Scientist: The target is glycosyltransferase family protein 64 C3 from Arabidopsis thaliana: DPDPCDATNQREFQKLRSDQITVLINGYSEYRIPLLQTIVASYSSSSIVSSILVLWGNPSTPDQLLDQLYQNLTQYSPGSASISLIQQSSSSLNARFLPRSSVDTRAVLICDDDVEIDQRSLEFAFSVWKSNPDRLVGTFVRSHGFDLQGKEWIYTVHPDKYSIVLTKFMMMKQDYLFEYSCKGGVEMEEMRMIVDQMRNCEDILMNFVAADRLRAGPIMVGAERVRDWGDARNEEVEERVRDVGLSSRRVEHRKRRGNCIREFHRVMGKMPLMYSYGKVVNSVGEQGLCRKAGKLVFCDRD

The starting nanobody, numbered sequentially, is: QVQLQESGGGLVQPGGSLRLSCAASGFTFSDYWMSWVRQAPGEGREWVSDISGSGGYTYYADSVKGRFTIARDNVKNTLYLLMDSLKSDDTAVYYCARELYYDSSGYGYFDYWGQGTQVTVSS

Modelled complex:
Amino acid sequence: DPDPCDATNQREFQKLRSDQITVLINGYSEYRIPLLQTIVASYSSSSIVSSILVLWGNPSTPDQLLDQLYQNLTQYSPGSASISLIQQSSSSLNARFLPRSSVDTRAVLICDDDVEIDQRSLEFAFSVWKSNPDRLVGTFVRSHGFDLQGKEWIYTVHPDKYSIVLTKFMMMKQDYLFEYSCKGGVEMEEMRMIVDQMRNCEDILMNFVAADRLRAGPIMVGAERVRDWGDARNEEVEERVRDVGLSSRRVEHRKRRGNCIREFHRVMGKMPLMYSYGKVVNSVGEQGLCRKAGKLVFCDRD
Amino acid sequence: QVQLQESGGGLVQPGGSLRLSCAASGFTFSDYWMSWVRQAPGEGREWVSDISGSGGYTYYADSVKGRFTIARDNVKNTLYLLMDSLKSDDTAVYYCARELYYDSSGYGYFDYWGQGTQVTVSS
């Protein structure tokens, strides 16, 4: 195995492809393989996707099953994107952000095996990212906050601001893989250890890394169609993924992620997360509704 | 190869106590968060409690907080649920589950489950 932190894995930005992206998608559960296959097929059909790396995080999966998965992924994916299946040596969530020499694009898309967005929205997100290559760009966002009563940082949702992009769909400069995995000395080592102890929060830590380096928040982009099988509130999710009896865990998960924010703050000695406001949408010229000739129409339309 | 086996269920009167155990094998037990999840007759599954790999973090559903205690023994590879002040609403099959968590929506993901043990609270 090559050293993922070897300097040769930190390639010059100018020499990387600017016209396409590399998709990095996690897989772990055999039960989610049909969803994973669907998502890979969908993204592989886009002309902006150069390659898709399926990162299989369950080291206990039999080789025979992985061989079948690889054949299915390549057989059912109609585009020109190259597809790789990489069995990871551990189940650590930090491993999703390891640098890899096979990534030859300026942008990488980090995504989960239970969320899909449509092709036009994928292409739009890439356009927004190209205009903002140092920012994290994504479709699902959350916030940090400070709870005045408890005098502690929390993980929450605000209606009008955000500071955290989720790995459901997170597009970023490939340099951040190296920053997360290979830089930052003992502080980053301790924070990666916290991710391993919590088995959670690698996405929050990536947001800390990006915000600290850039001194700016992420960018939320709108999507036209979203299929989210991991959210039990969605009526269209498959029965085996939807578990309405586990909705009580939402409070626990929020508290656990709040603990991560507090631990990362303690280790760094500062709160680098910054708020961003507003969502970038693929629409021009619509500025609300105006009344023209007794009808409501979009304003500023010629 | 991952196996989880619950035990310790039974019939108990309201106000009584039970201690559930879950024997784990086939994986490095101390690396994983473990949960108890219950399912009452005709109902969906309800998450009850979880505990970090080291045991340093525990969380409880509001319905059991103050009455149930989760614990683990990483030498014996065993997860426990101590249930006190039991009520008829606590009647359910109790499952031990190993957590793999993807935080895209706050939904917890459990990749391995035990067969369950029945707890019945009845006079």
């Amino acid at each position: 195995d090559p050293d993922p932190c070897d300097a040769t894995n930190q390639r010059e930005f100018q020499k990387l492809r600017s016209d396409q992206i590399t998709v990095l998608i996690n897989g772990y559960s055999e039960y989610r393989i049909p969803l994973l296959q669907t998502i890979v097929a969908s993204y592989s059909s886009s002309s902006i996707v150069s390659s898709i790396l399926v990162l299989w995080g369950n080291p206990s999966t039999p080789d025979q099953l992985l061989d079948q998965l690889y054949q299915n992924l390549t057989q059912y994916s109609p585009g020109s994107a190259s597809i790789s299946l990489i069995q990871q040596s551990s189940s650590s969530l930090n491993a999703r952000f390891l640098p890899r020499s096979s990534v030859d694009t300026r942008a990488v898309l980090i995504c989960d095996d239970d969320v899909e967005i449509d092709q036009r929205s994928l292409e739009f997100a890439f356009s927004v990212w190209k205009s903002n290559p140092d920012r994290l760009v994504g479709t699902f966002v959350r916030s940090h906050g400070f709870d005045l009563q408890g005098k502690e940082w929390i993980y929450t949702v605000h209606p009008d601001k955000y500071s955290i992009v989720l790995t459901k769909f997170m597009m970023m400069k490939q340099d951040y893989l190296f920053e997360y995995s290979c830089k930052g000395g003992v502080e980053m080592e301790e924070m990666r250890m916290i991710v391993d102890q919590m088995r959670n929060c690698e996405d929050i830590l990536m947001n800390f890394v990006a915000a600290d380096r850039l001194r700016a928040g992420p960018i939320m982009v709108g999507a036209e169609r979203v299929r989210d099988w991991g959210d039990a509130r969605n009526e269209e999710v498959e029965e085996r993924v939807r578990d309405v009896g586990l909705s009580s865990r939402r409070v626990e998960h929020r508290k656990r992620r709040g603990n991560c924010i507090r631990e990362f703050h303690r280790v760094m000695g500062k709160m680098p997360l910054m708020y961003s406001y507003g969502k970038v949408v693929n629409s021009v010229g619509e500025q609300g509704l105006c009344r023209k000739a007794g009808k409501l129409v979009f304003c500023d339309r010629d | 190869q991952v196996q989880l086996q619950e035990s310790g269920g039974g019939l108990v009167q309201p106000g009584g106590s039970l201690r559930l155990s879950c024997a784990a094998s086939g994986f490095t037990f101390s690396d994983y968060w473990m949960s108890w999840v219950r399912q009452a007759p005709g109902e969906g599954r309800e998450w009850v409690s979880d505990i970090s790999g080291s045991g340093g973090y525990t969380y409880y559903a509001d319905s059991v907080k103050g009455r149930f205690t989760i614990a683990r023994d990483n030498v014996k590879n065993t997860l426990y649920l101590l249930m006190d002040s039991l009520k008829s609403d606590d009647t359910a099959v109790y499952y031990c589950a190993r957590e793999l968590y993807y935080d895209s929506s706050g939904y917890g993901y459990f990749d391995y489950w035990g067969q369950g043990t029945q707890v019945t609270v009845s006079s």

Colleague: All the structures and binding effects we discuss are computed, not measured.

Scientist: What happens with tyrosine 57 to glutamate in the binder's CDR2 and tyrosine 107 to glutamate in CDR3?

Colleague: The tyrosines rest against target Met198 and Asp243, respectively. The predicted effect is negative. Glu57 hydrogen-bonds to target Asn259 and Glu107 pairs with target Arg250, but the binder shifts and loses packing elsewhere, which may outweigh those bonds.

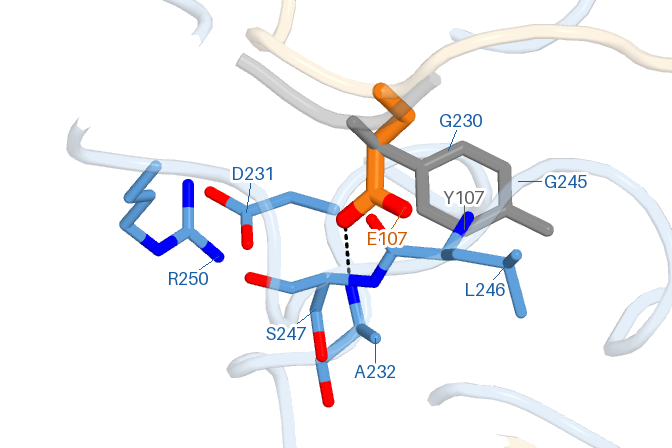
Tyrosine 107 to glutamate near target Ser247 and Arg250, with the old side chain gray, the new orange and target residues blue. Each close-up shows one of several predicted models, with close polar atoms joined by dashes; the text goes by what most predictions agree on, which may be fewer bonds.

Scientist: And tyrosine 107 to glutamate with glycine 108 to tyrosine?

Colleague: Tyr107 contacts target Asp243, while Gly108 grazes target Arg249. The prediction is essentially unchanged. Both new residues engage target Arg233, but Glu107 also approaches target Asp228 and Asp231, so repulsion may cancel the benefit.

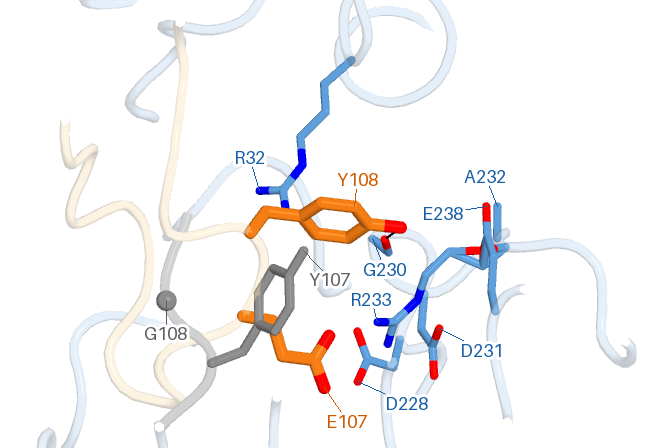
Tyrosine 107 to glutamate and glycine 108 to tyrosine, near target Asp231 and Arg233.

Scientist: What about tyrosine 59 to tryptophan with tyrosine 107 to glutamate?

Colleague: In CDR2, Tyr59 lies along the target helix bearing Glu252, Lys255 and Arg256, and hydrogen-bonds to its Asn259; Tyr107 meets target Asp243. This is a poorer predicted binder. Glu107 reaches target Arg250, and Trp59 keeps the packing but loses the hydrogen bond, a possible cost.

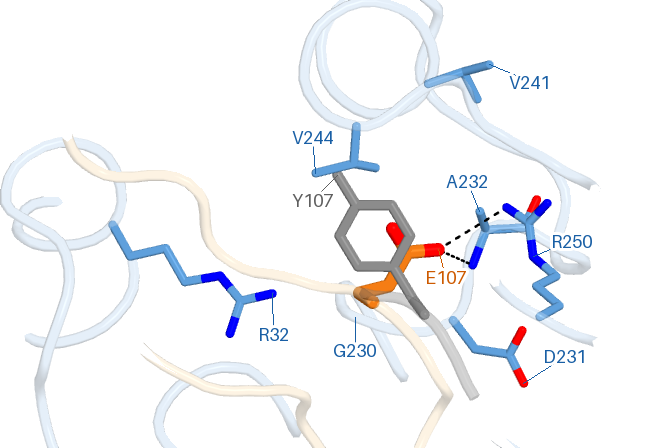
Tyrosine 107 to glutamate, near target Ala232 and Arg250.

Scientist: And tyrosine 107 to glutamate alone?

Colleague: Giving up the ring's contact with target Asp243 brings a slight predicted gain, and this becomes the parent sequence. Glu107 finds no lasting partner, so contacts don't explain it. The earlier losses probably involve the accompanying swaps.

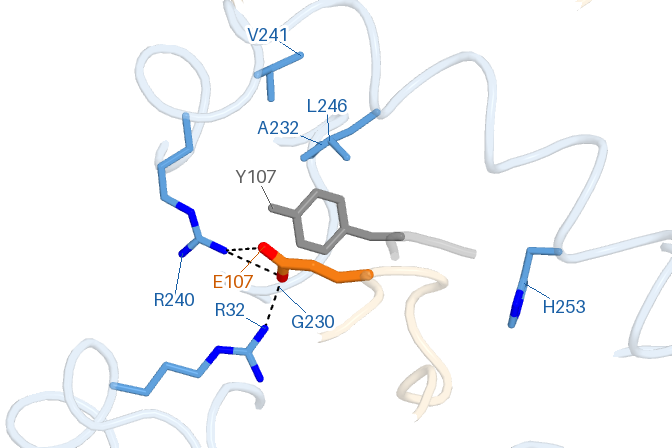
Tyrosine 107 to glutamate, with target Arg240 and His253.

Scientist: What does serine 105 to arginine do?

Colleague: This CDR3 serine hydrogen-bonds to target Lys168. The prediction stays level, so the parent sequence stands. Arg105 forms salt bridges with target Asp113 and Asp114, perhaps offset by the positive charge of nearby target Arg32.

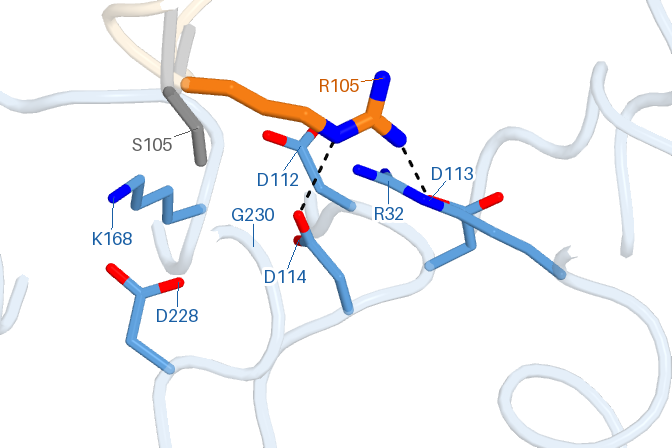
Serine 105 to arginine, near target Arg32, Asp113 and Asp114.

Scientist: How about phenylalanine 110 to methionine, further along CDR3?

Colleague: The ring leans on target Arg249. The modelled interface deteriorates slightly. Met110 meets target Val244 instead, and the binder moves, losing the salt bridge from its Asp50 to target Arg249. The ring may help set the binder's orientation.

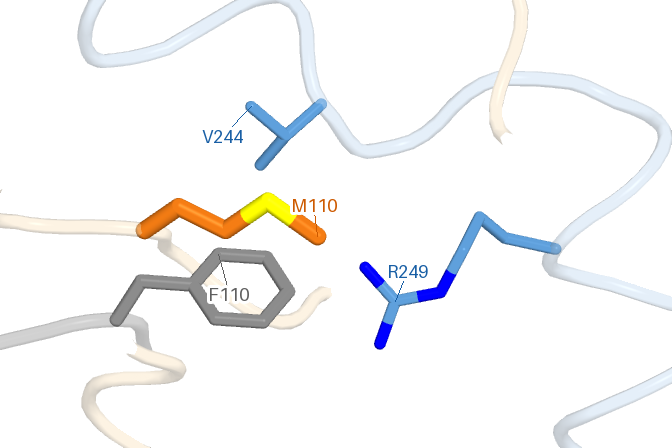
Phenylalanine 110 to methionine, with target Val244 and Arg249.

Scientist: Suppose a step combines aspartate 103 to glycine, serine 104 to glycine and serine 105 to aspartate?

Colleague: Asp103 pairs with target Arg32 but sits near target Asp114, while the serines bond to target Asp112 and Lys168. The result is slightly more likely to bind, by the model, and all three carry forward. The backbone of Gly104 bonds to target Arg257, and Asp105 gains a salt bridge to target Arg142 and a hydrogen bond to target His253. Flexible glycines may let the relocated charge reach a more welcoming site.

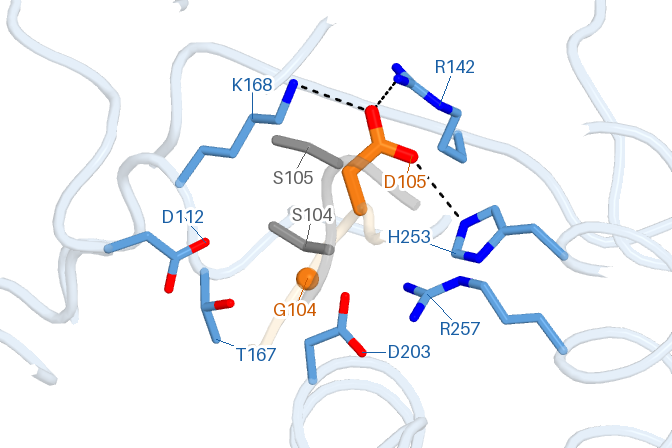
Serine 104 to glycine and serine 105 to aspartate, near target Arg142, His253 and Arg257.

Scientist: Then leucine 100 to asparagine, tyrosine 102 to leucine and aspartate 105 to tyrosine?

Colleague: Within CDR3, Leu100 touches target Tyr28, Tyr102 brushes target Arg32 and Leu93, and Asp105 holds target Arg142. This step is a predicted loss. All three replacements contact target Tyr28 in a shifted pose, but salt bridges to target Arg142 and Arg249 disappear, possibly costing more than the new packing returns.

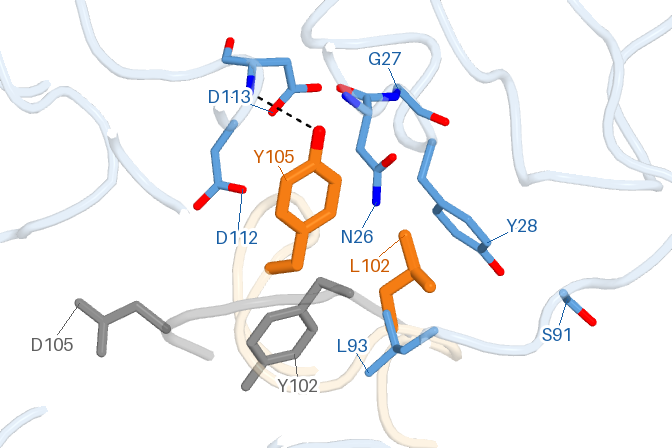
Aspartate 105 to tyrosine and tyrosine 102 to leucine near target Tyr28 and Leu93, with the old binder overlaid on the new pose.

Scientist: What of glycine 103 to aspartate, glycine 104 to threonine and aspartate 105 to serine?

Colleague: Gly103 makes only glancing contacts, while its two neighbours engage target Arg257 and Arg142. The predicted effect is neutral. Asp103 regains target Arg32 and Thr104 bonds to target Asp112, apparently exchanging one polar network for a comparable one.

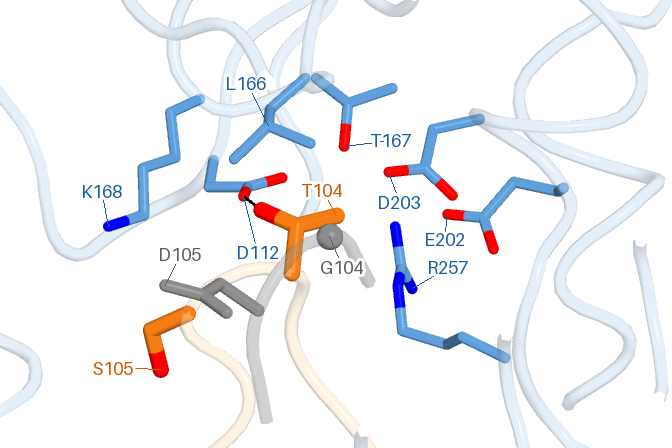
Glycine 104 to threonine and aspartate 105 to serine, near target Asp112 and Lys168.

Scientist: And tyrosine 101 to tryptophan, glycine 106 to lysine and tyrosine 112 to histidine, all in CDR3?

Colleague: Tyr101 lies against target Leu93 and Arg199, the Gly106 backbone bonds to target His253, and Tyr112 has no stable partner. The modelled interface improves, giving a new parent sequence. Trp101 keeps the same neighbours and His112 stays unengaged, while Lys106 bridges target Asp112 and Asp114. That charge match plausibly helps, though no swap is isolated.

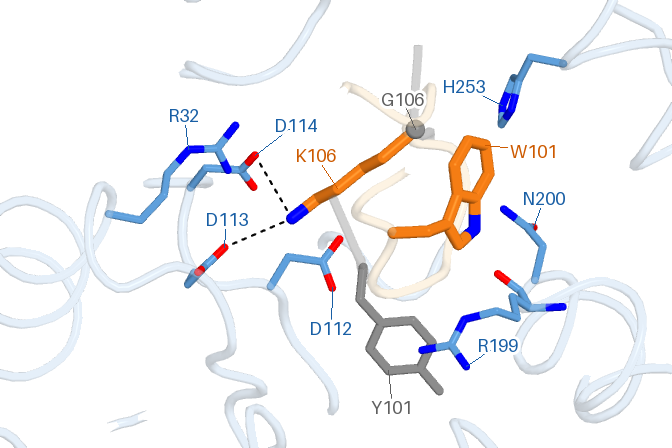
Tyrosine 101 to tryptophan and glycine 106 to lysine, near target Asp112, Asp114 and Arg199.

Scientist: What follows from tyrosine 59 to glycine, glycine 103 to glutamine and aspartate 105 to isoleucine?

Colleague: Tyr59 covers the target helix around Arg256, Gly103 skims target Leu93, and Asp105 bonds to target Arg142, Tyr155 and His253. By the model, this design is less likely to bind. The pose changes, Gln103 reaches target Asn26, Ile105 meets target Gly230, and Gly59 holds nothing. Losing both the ring and the charge probably hurts.

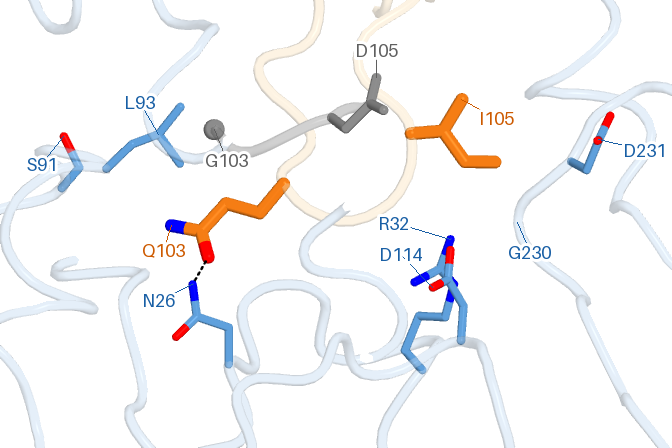
Aspartate 105 to isoleucine and glycine 103 to glutamine near target Asn26 and Gly230, with the old binder overlaid on the new pose.

Scientist: How about tyrosine 59 to phenylalanine, tryptophan 101 to phenylalanine and glycine 108 to serine?

Colleague: Tyr59 bonds to target Asn259, Trp101 contacts target Leu93 and Arg199, and the Gly108 backbone bonds to target Arg249. The predicted effect is positive, and all three join the parent sequence. Phe59 stays on the helix and adds target Met198, Phe101 preserves the packing, and Ser108 makes little contact. So a suitably sized ring at 59 may matter more than the hydrogen bond, although the swaps cannot be credited separately.

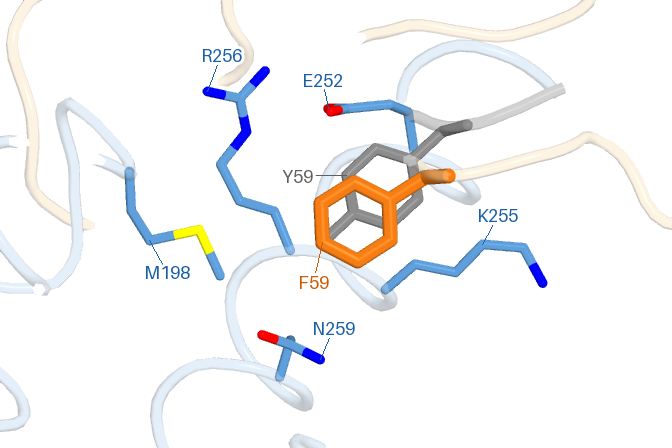
Tyrosine 59 to phenylalanine, near target Met198, Arg256 and Asn259.

Scientist: And leucine 100 to isoleucine, tyrosine 102 to histidine and serine 108 to glycine?

Colleague: Leu100 and Ser108 scarcely reach the target, whereas Tyr102 now contacts its Tyr28, Ser29 and Arg32. The prediction hardly moves. His102 retains only target Tyr28 and the others add little, so contacts don't explain the tolerance.

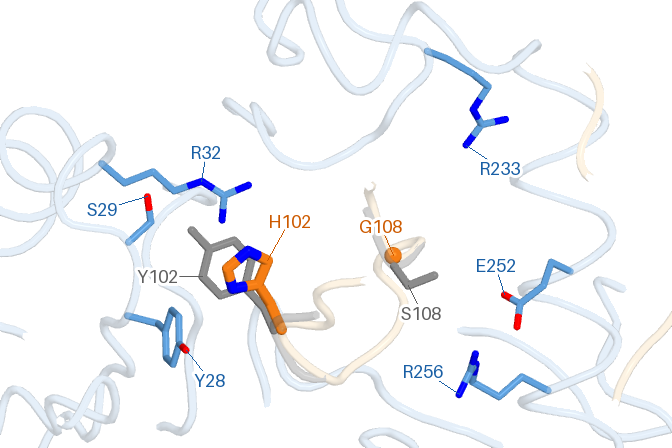
Tyrosine 102 to histidine and serine 108 to glycine, with target Tyr28, Ser29 and Arg256.

Scientist: What about phenylalanine 59 to glutamine with lysine 106 to tyrosine?

Colleague: Phe59 sits against target Met198 and the helix, and Lys106 pairs with target Asp112 and Asp114. The predicted loss is large. Gln59 bonds to the helix backbone and Tyr106 to target Arg32 and Asp114, but neutral hydrogen bonds seem poor substitutes for aromatic packing and salt bridges together.

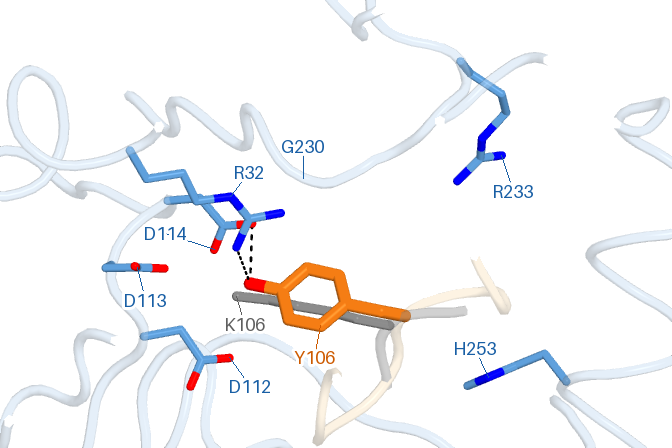
Lysine 106 to tyrosine, near target Arg32, Asp112 and Asp114.

Scientist: And serine 108 to glycine with phenylalanine 110 to tyrosine?

Colleague: Ser108 lightly touches the helix, and Phe110 now just reaches target Val244. The modelled interface is about as good as before. Gly108 bonds to target Arg249 and Tyr110 settles against target Val244, apparently adding little.

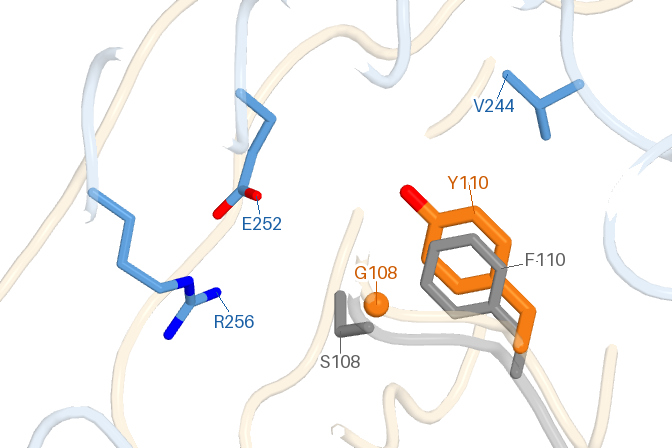
Phenylalanine 110 to tyrosine and serine 108 to glycine, with target Val244 and Glu252.

Scientist: What does phenylalanine 101 to leucine do alongside serine 108 to glycine?

Colleague: Phe101 spans target Leu93 and Arg199, while Ser108 grazes the helix. This is a slightly poorer predicted binder. Leu101 contacts target Arg199 and Arg256 but loses target Leu93, suggesting that a ring spans this site better.

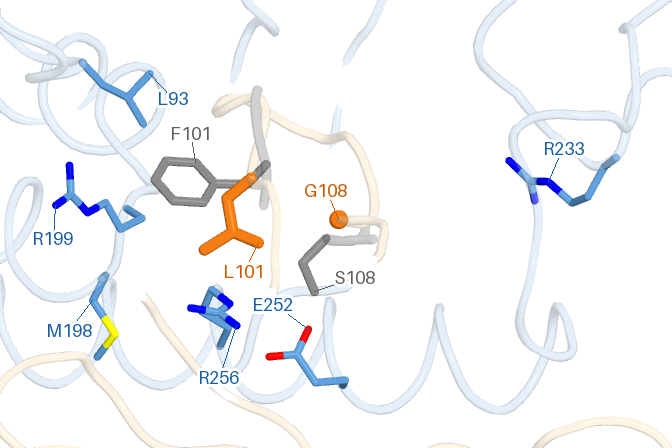
Phenylalanine 101 to leucine and serine 108 to glycine, with target Leu93, Arg199 and Arg256.

Scientist: Which design comes out best overall?

Colleague: The parent sequence carrying Phe59, Phe101, Gly103, Gly104, Asp105, Lys106, Glu107, Ser108 and His112 is a far better predicted binder than the start, with a confidently modelled interface: QVQLQESGGGLVQPGGSLRLSCAASGFTFSDYWMSWVRQAPGEGREWVSDISGSGGYTFYADSVKGRFTIARDNVKNTLYLLMDSLKSDDTAVYYCARELFYGGDKESYFDHWGQGTQVTVSS

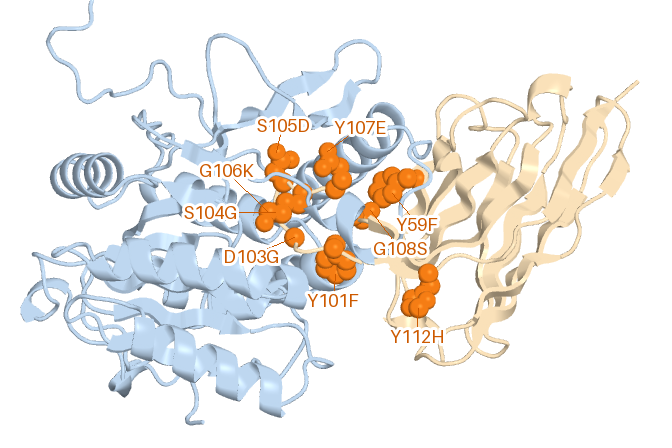
The final complex, with the target pale blue, the binder pale orange and side chains that differ from the start as orange spheres.

Scientist: So what does this target want from a binder?

Colleague: The predictions favor a CDR3 with glycines at 103 and 104 followed by matched charges: an acid at 105 for target Arg142 and Arg257, though another polar arrangement does comparably, and lysine at 106 for target Asp112 and Asp114. They favor compact aromatic rings at 59, against target Met198 and the Arg256 helix, and at 101, across target Leu93 and Arg199.

Unchanged binder residues supply further contacts: Trp33 covers target Met198 and Arg199, Arg45 pairs backbones with target Asp243 and Gly245, and Asp50 and Glu99 form salt bridges with target Arg256. The predictions disfavor combinations that remove the rings at 57, 59 or 101, put a bulky uncharged residue at 105, or trade Lys106 for tyrosine, even when new hydrogen bonds appear.